# Tuning a helical minibinder against a Streptomyces I36 protein

The surface this binder covers is a patch of beta strands and neighboring loops on a Streptomyces protein of peptidase inhibitor family I36. Aromatic rings and small hydrophobic side chains lie exposed there among polar groups and accessible backbone.

The target sequence, which may be one domain of the protein: MKARFRKRAGVGVAALLMTVGTAVASAPPASADVSQCPREHVCVWDNDVAYGEPRWKSTGNLYNLHSEHGMVIVNNGVYFPGADHIRFNVTSGGANYQGCLHYPNDPNRDSFIGAVTLNSAVWGPEC

The 63-residue starting binder: QLKELLKSKEFQKAFMEAFEEFMESMMKQIGENGANQMSKEEQARDDAMQRAFKAIYKEMQAQ

This is the structural model for those sequences.
């Protein structure tokens, strides 16, 4: 005989909690939705998970953008030899970072936490 | 007409050469001076030029 919990009252409570917890656990998680970046654009969210709509977007370059709550940078460009990859430069945590976002291949996005300044995101040739 | 110009091989070659020179110049300027050192007017000019080149390229491809 097991010494563990197995009484009917406990099962009823567990079933109720599992039903509520299952419904809560079945709710779609908050997730990045980079499809909010229109075709031909570079897009930047002012959060580190790309939640909601991008705050900044352009078919050209972007300069001097700031967020206290992170950033996600996405390249949803189109084929254009010489100008379909995004080279970006950010300042985060007092340090400078550089990257290149591919088109159409991965990696086509990058992210930063906390206070971050996107100094530039410019279209250019293949990485 | 404009449509015939966009189909011209001479024009398309000259356009792609000008575009390549513009992109090389822009990337060199950003690499040497950093985007933070560019004025807002210089940033807007480079952005407008890049968008103009892309619009013409797109129209050339639609021909």
């Amino acid at each position: 005989m097991k010494a563990r919990f197995r009484k009917r009252a406990g099962v009823g409570v567990a079933a109720l909690l599992m039903t509520v917890g299952t419904a809560v656990a079945s709710a779609p998680p908050a997730s990045a939705d980079v499809s909010q970046c229109p075709r031909e654009h570079v897009c930047v969210w002012d959060n580190d998970v790309a939640y909601g709509e991008p705050r900044w977007k352009s078919t050209g370059n972007l300069y001097n953008l700031h967020s206290e709550h992170g950033m996600v940078i996405v390249n949803n460009g189109v084929y254009f030899p010489g100008a379909d990859h995004i080279r970006f430069n950010v300042t985060s945590g007092g340090a400078n970072y550089q990257g290149c976002l591919h088109y159409p291949n991965d990696p086509n996005r990058d992210s930063f936490i906390g206070a971050v300044t996107l100094n530039s995101a410019v279209w250019g040739p293949e990485c | 007409q404009l449509k015939e110009l966009l189909k011209s091989k001479e024009f398309q070659k000259a356009f792609m050469e000008a575009f390549e020179e513009f992109m090389e110049s822009m990337m060199k300027q950003i690499g040497e001076n950093g985007a933070n050192q560019m004025s807002k007017e210089e940033q807007a000019r480079d952005d407008a030029m890049q968008r103009a080149f892309k619009a013409i390229y797109k129209e050339m491809q639609a021909q």

The binder meets the target with its second and third helices and the loop between them. On the target's strands it touches E40, Y63, R87, V122 and W123, and in the target's loops it reaches T59, G60, N61, F80 and A83.

Every structure and binding outcome here comes from computation, not from experiment. A script picks the replacements, and each mutant is compared with the parent sequence, meaning the best design up to that point.

## 1. D47V

D47V leaves predicted binding about where it was. In helix 3, the binder's D47 hydrogen bonds to the backbone of the target's N61. Valine cannot do that and instead rests against the target's N61 and Y63, while the binder's Q50 picks up a bond to the N61 backbone. The gains and losses seem to cancel, and the parent sequence stays.

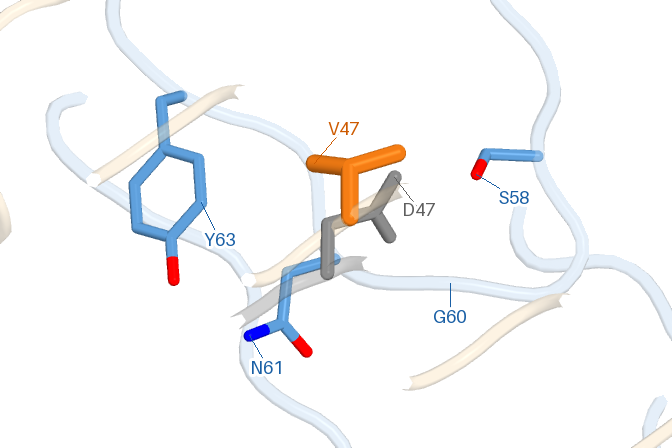
D47V near the target's S58, G60, N61 and Y63, with the old side chain in gray, the new one in orange and target residues in blue. Here and below, any dashes link polar atoms that lie close in one sampled model; only those that persist from model to model count as bonds in the text.

## 2. Y57L

The Y57L mutant is predicted to bind worse. The binder's Y57, late in helix 3, lies against the target's F80. With leucine, the model cannot place the binder reliably, so there are no new contacts to read. A broad aromatic ring probably covers F80 better than a shorter, branched chain can. Tyrosine is kept.

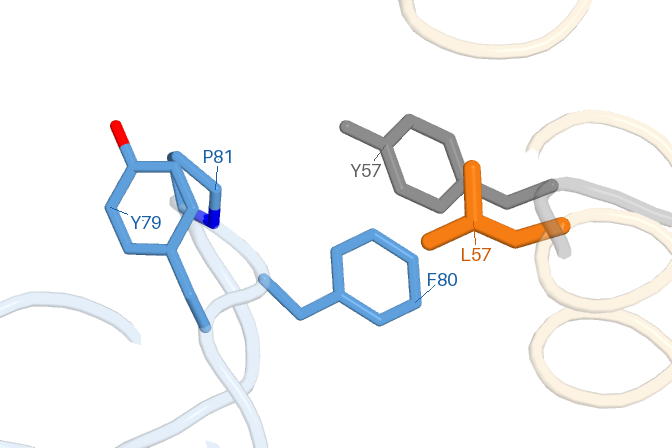
Y57L beside the target's Y79, F80 and P81.

## 3. I30F

Computed binding goes down with I30F. The binder's I30, in helix 2, makes a hydrophobic contact with the target's V122, and the mutant has no dependable bound arrangement. Phenylalanine is hydrophobic too, so the likely problem is shape: its rigid ring may not fit the space isoleucine occupies. The replacement is dropped.

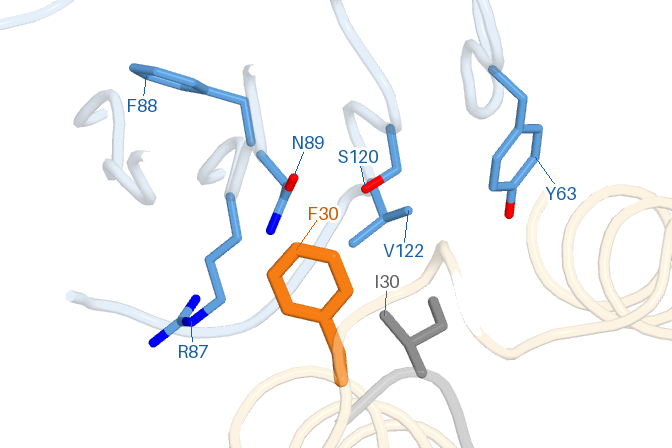
I30F with the target's Y63, R87, N89, S120 and V122.

## 4. K58N

For K58N, the predicted effect is neutral. The binder's K58, in helix 3, forms a salt bridge with the target's E40, whereas the short, uncharged asparagine only grazes the target's E40 and V78. Exposed salt bridges compete with water and often contribute little, which may be the case here. With nothing gained overall, lysine remains.

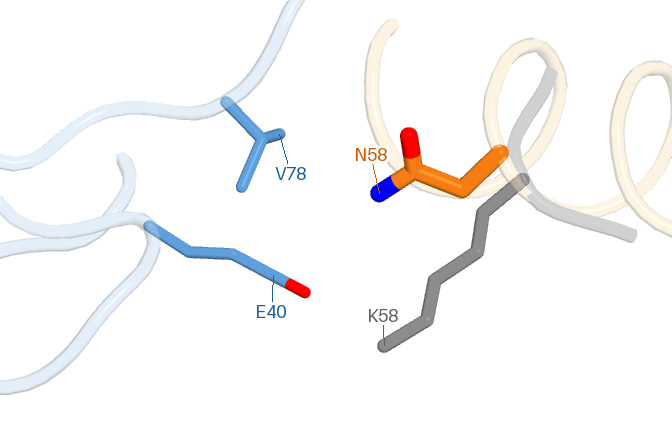
K58N near the target's E40 and V78.

## 5. Q43L

Q43L makes little difference to computed binding. Early in helix 3, the binder's Q43 leans on the target's Y63 and hydrogen bonds to its N64. Leucine preserves the contact with the ring and gives up the bond, suggesting that packing is the more useful part of this residue's job. The parent sequence is unchanged.

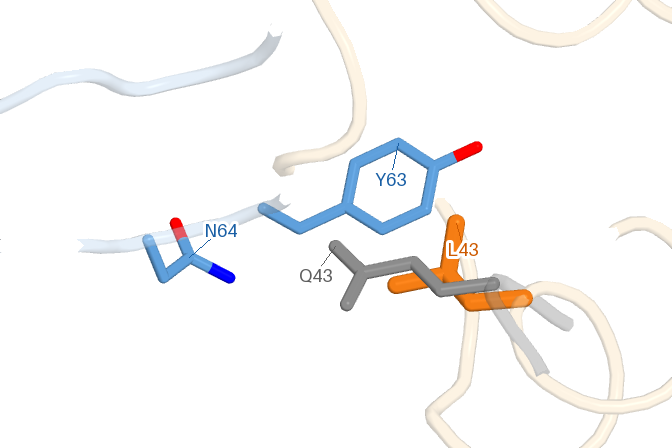
Q43L next to the target's Y63 and N64.

## 6. K40P

The K40P mutant is predicted to bind about as well as the parent sequence. Neither lysine nor proline at this binder position keeps up a contact with the target. Proline usually disrupts a helix, but it is often tolerated in the first turn, which is where this one sits in helix 3. It is not carried forward.

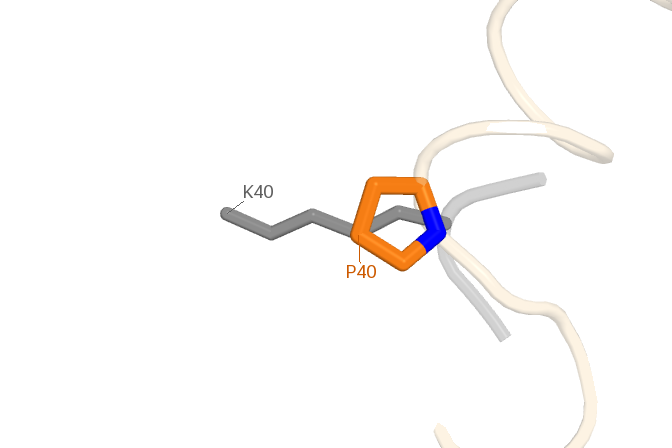
K40P, with no target residue close enough to be drawn.

## 7. F53M

Computed binding holds steady with F53M. The binder's F53, in helix 3, only brushes the target's F80, and methionine does the same. Exchanging one large hydrophobic side chain for another seems to matter little at the fringe of the interface. Phenylalanine stays.

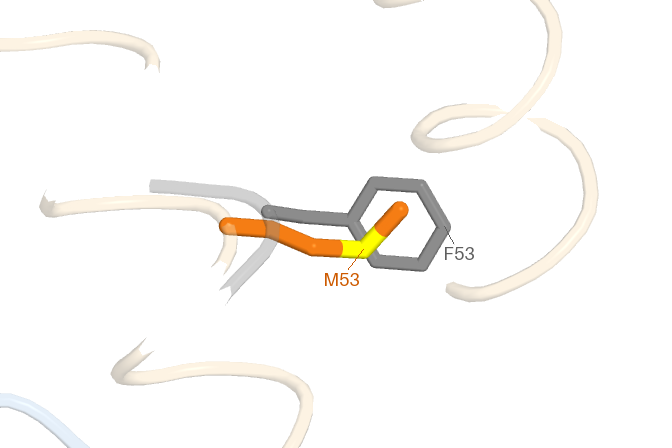
F53M, with no target residue within drawing range.

## 8. M26Y

M26Y is predicted to stabilize the complex. In helix 2, the binder's M26 hardly reaches the target's N61 and W123. Tyrosine hydrogen bonds to the target's N61 and Y63 and settles against its V122. Elsewhere, the binder's M27 gains a contact with the target's P125, while the binder's Q50 loses its packing against W123.

A ring tipped with a hydroxyl plausibly suits this spot because hydrophobic surface and polar partners lie side by side. The M26Y mutant becomes the parent sequence.

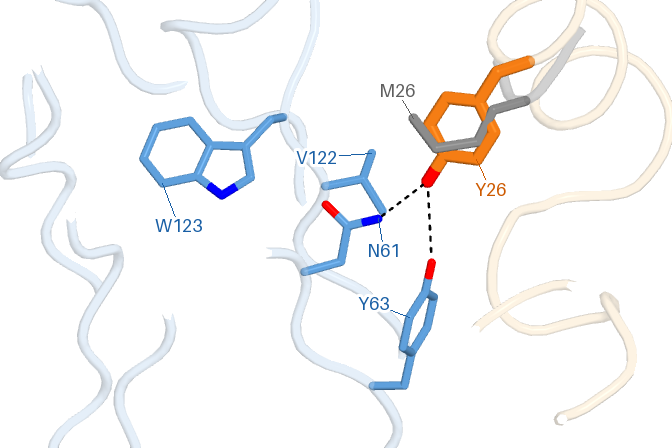
M26Y among the target's N61, Y63, V122 and W123.

## 9. Q43I

The predicted effect of Q43I is negative. In the current parent sequence, the binder's Q43 still rests on the target's Y63, but the isoleucine mutant yields no trustworthy placement. Leucine is tolerated here in the earlier background, so hydrophobicity alone is an unlikely cause. Isoleucine branches closer to the backbone, which may suit the helix or the approach to Y63 less well. Glutamine is retained.

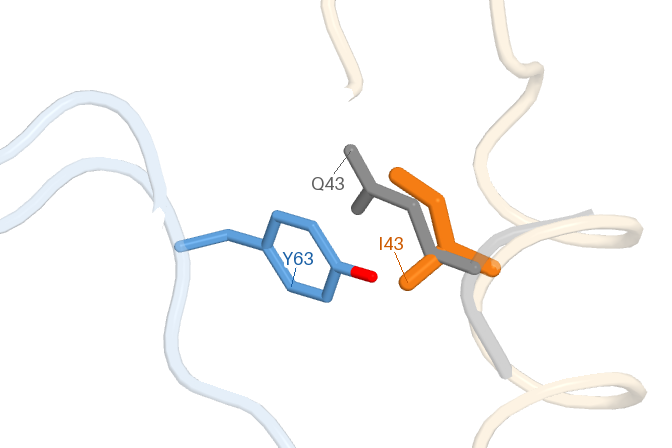
Q43I, laid onto the earlier design's pose, beside the target's Y63.

## 10. K54R

K54R is predicted to neither stabilize nor destabilize the complex. The binder's K54, in helix 3, lies along the target's F80, A83 and W123 and hydrogen bonds to the A83 backbone. Arginine keeps the F80 contact and bonds to the backbone of the target's T59 instead. Both residues have a long stalk and a positive tip, which apparently lets them do similar work. Lysine stays.

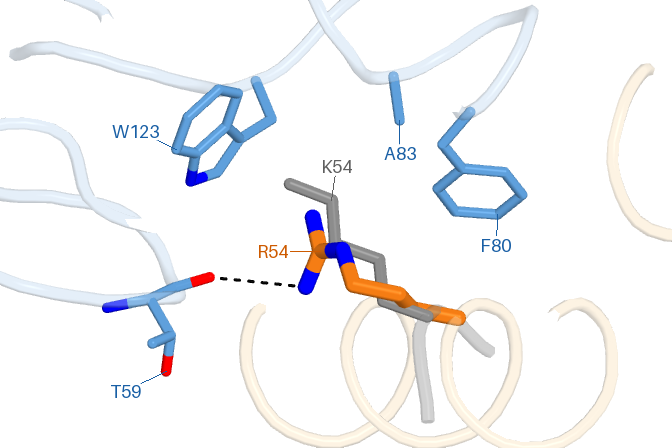
K54R with the target's T59, F80, A83 and W123.

## 11. F19Y

With F19Y, the binder is predicted to bind worse. Its F19, in helix 2, nestles against the target loop at F80, G82 and A83, and the mutant's position on the target is uncertain. Tyrosine adds only a hydroxyl at the far end of the ring, but that extra length may crowd the loop or bury a polar group without a partner. The mutant is set aside.

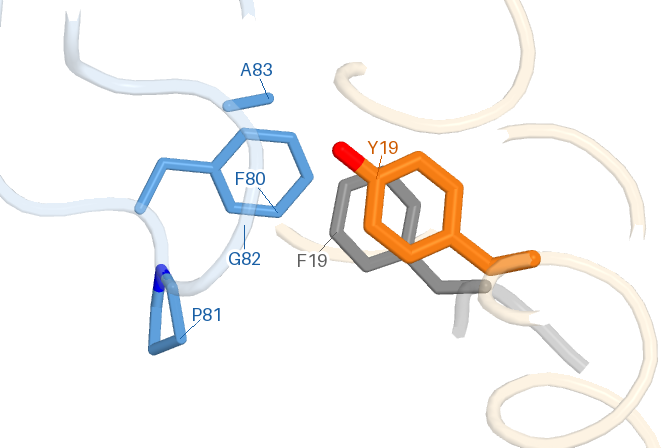
F19Y against the target's F80, P81, G82 and A83.

## 12. M27T

Computed binding goes down sharply with M27T. The binder's M27, in helix 2, reaches the target's P125, and with threonine no convincing complex emerges. Threonine is shorter, more polar and less favorable in a helix, so it could both leave a gap at the interface and weaken the helix itself. Methionine is kept.

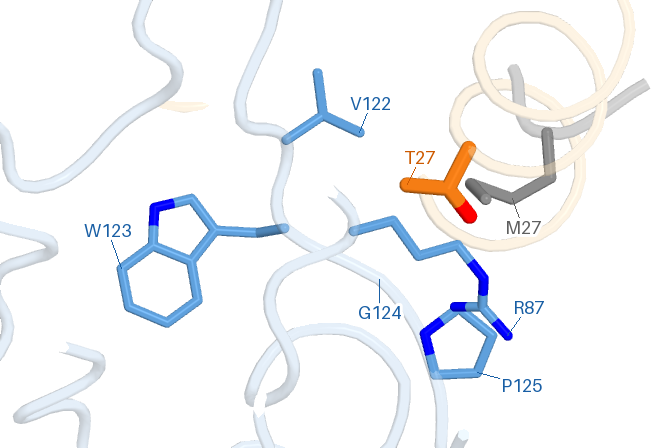
M27T near the target's R87, V122, W123, G124 and P125.

## 13. K54M

K54M is predicted to destabilize the complex. Methionine resembles the stalk of the binder's K54, which lies on the target's F80, A83 and W123, but it lacks the charged tip that bonds to the A83 backbone. The mutant cannot be placed with confidence. Since arginine is tolerated, the position probably needs a positive charge or a hydrogen bond donor as well as length. The parent sequence keeps lysine.

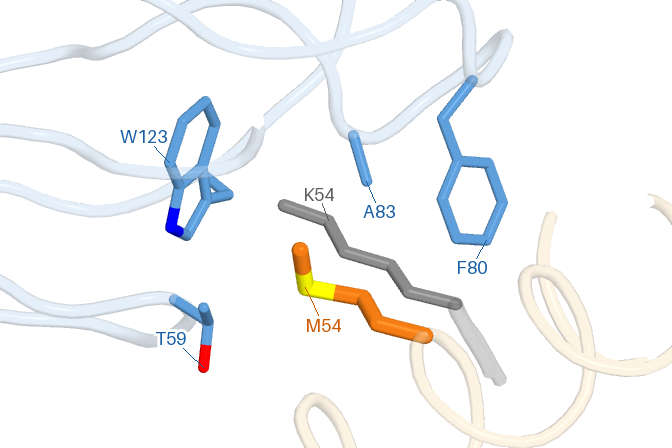
K54M with the target's T59, F80, A83 and W123.

## 14. A35N

The A35N mutant is predicted to bind worse than the parent sequence. The binder's A35 sits in the loop between helices 2 and 3, touching the target's Y63. Asparagine leaves the binding geometry unresolved, perhaps because a larger, polar group does not fit where a methyl meets the ring. Alanine remains.

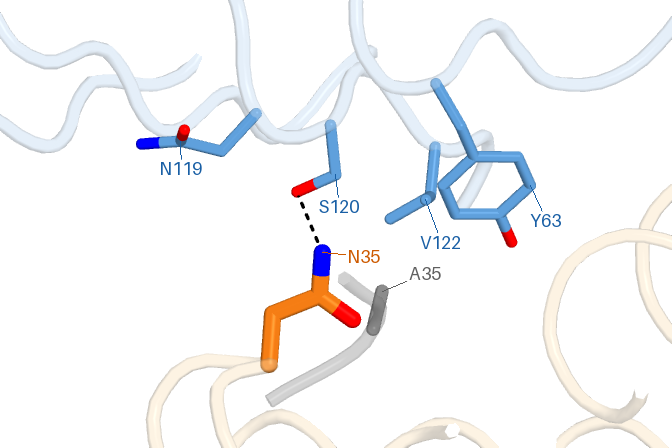
A35N near the target's Y63, N119, S120 and V122.

## 15. M23F

For M23F, the predicted effect is negative. The binder's M23, in helix 2, just skims the target's G82, W123, G124 and P125, and the mutant has no reliable bound model. Such light contacts do not explain the loss. One possibility is that flexible methionine adapts to a space too tight for a stiff ring. The replacement is discarded.

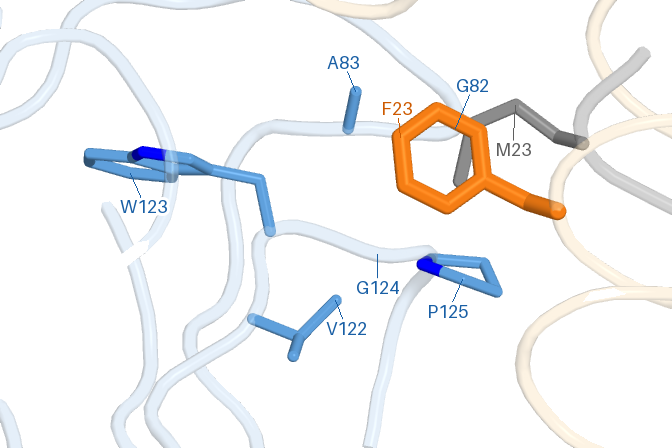
M23F facing the target's G82, A83, W123, G124 and P125.

## 16. A35K

A35K lowers computed binding. It puts a long, charged side chain where the binder's loop meets the target's Y63, and the model finds no clear way to seat the mutant. Lysine and asparagine are both bigger and more polar than alanine, so a small, nonpolar residue looks preferable, although size and polarity cannot be separated here. Alanine stays again.

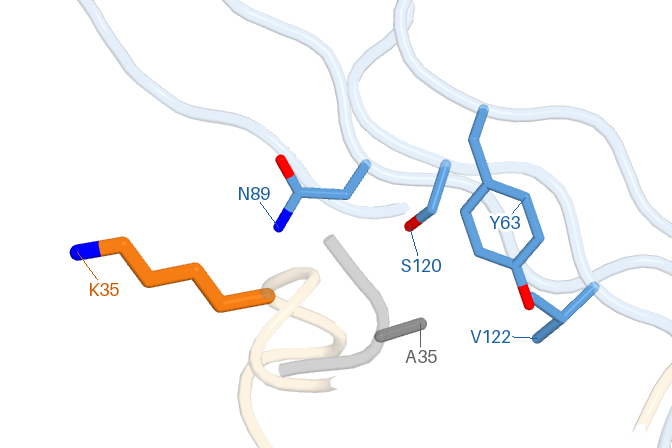
A35K, laid onto the earlier design's pose, near the target's Y63, N89, S120 and V122.

## 17. N36M

N36M is predicted to destabilize the complex. The binder's loop residue N36 rests against the target's N119. Methionine does too, but the binder as a whole shifts on the target. The local contact does not account for the result; asparagine may help set a loop shape that positions the rest of the interface. N36 is retained.

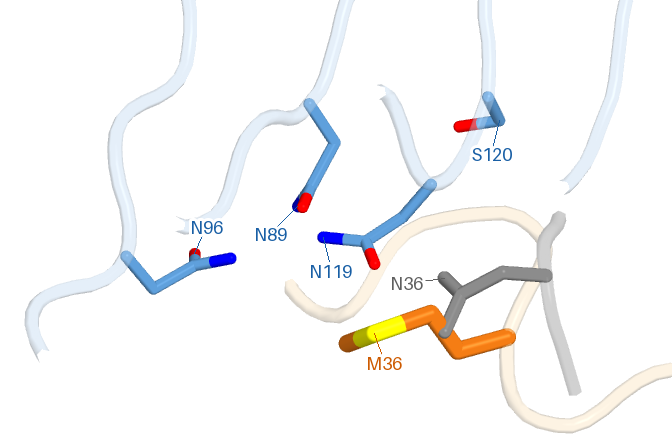
N36M beside the target's N89, N96, N119 and S120.

## 18. F19H

Computed binding goes up substantially with F19H. Histidine keeps the contacts that the binder's F19 makes with the target's F80, G82 and A83, and adds a hydrogen bond to the backbone of the target's P81. Nearby, the binder's F15 and M16 come to rest on F80, and M16 also on P81. The binder's Y26 loses its hydrogen bonds to the target's N61 and Y63, and its K54 loses the bond to A83.

The contrast with tyrosine suggests that placement of the polar group matters. Histidine carries its nitrogens within a compact ring, while tyrosine projects its hydroxyl farther out. F19H joins M26Y in the parent sequence.

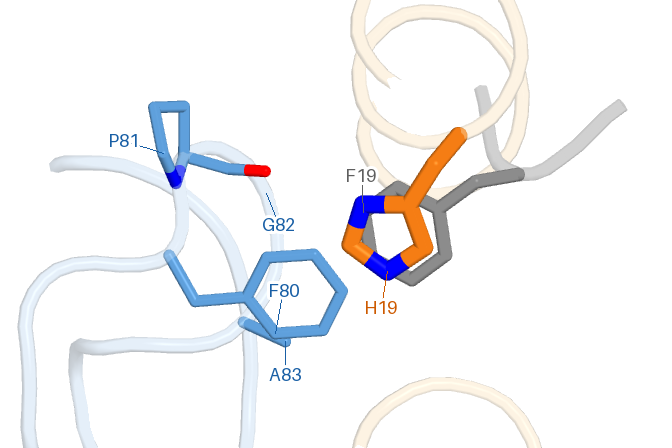
F19H against the target's F80, P81, G82 and A83.

## 19. R51E

The R51E mutant is predicted to bind better. In helix 3, the binder's R51 hydrogen bonds to the target's S58 and T59 and lies against its G60, whereas glutamate makes only glancing contact with T59 and G60.

The gains appear elsewhere. The binder's Y26 packs against the target's V122, its M27 meets R87, and the backbone of its E32 bonds to the target's Q98. Meanwhile, the binder's F15 and M16 leave F80, and its E20 leaves P81. The local contacts do not explain the improvement, though removing arginine may let the binder settle more closely onto the strands. R51E is carried forward.

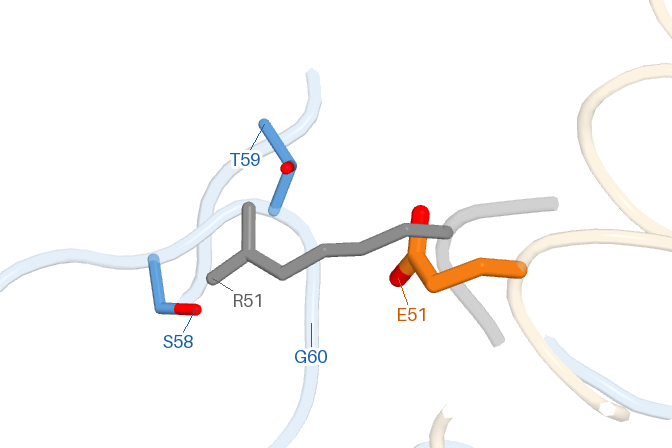
R51E near the target's S58, T59 and G60.

## What the target wants

The best design is F19H+M26Y+R51E, which is predicted to bind far better than the starting binder and has a confidently modelled interface.

Its sequence: QLKELLKSKEFQKAFMEAHEEFMESYMKQIGENGANQMSKEEQARDDAMQEAFKAIYKEMQAQ

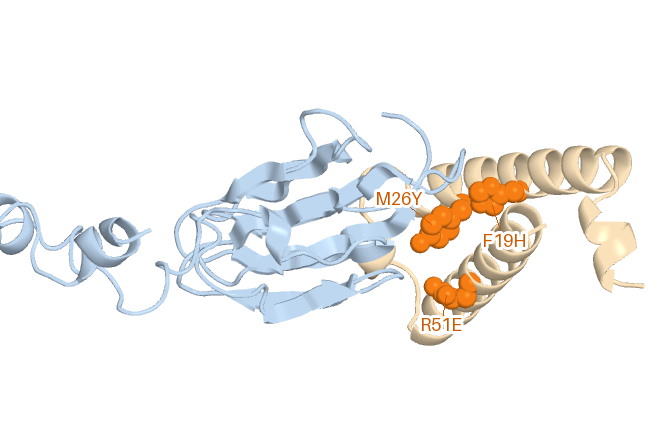
The final complex, with the target in pale blue, the binder in pale orange and side chains that differ from the start as orange spheres.

At the target loop from F80 to A83, the predictions favor a compact ring that can hydrogen bond to backbone, as the binder's H19 does with P81. They also favor an aromatic residue at binder position 57, covering F80 and P81, and a long, positive donor at 54, which in the final design touches F80 and bonds to the T59 backbone.

Toward the strands, they favor tyrosine at binder position 26 against the target's V122, a long, flexible hydrophobic chain at 27 against R87 and P125, and isoleucine over phenylalanine at 30. The binder's loop does best with a small A35 on the target's Y63 and with N36 beside N119. Binder position 43 accepts glutamine or leucine against Y63, and glutamate is preferred to arginine at 51. Positions 40, 47, 53 and 58 each tolerate the replacement tried.

The predictions argue against phenylalanine at binder positions 23 and 30, tyrosine at 19, isoleucine at 43, methionine at 36 and 54, leucine at 57 and larger polar residues at 35. Above all, they disfavor shortening the binder's M27 to threonine.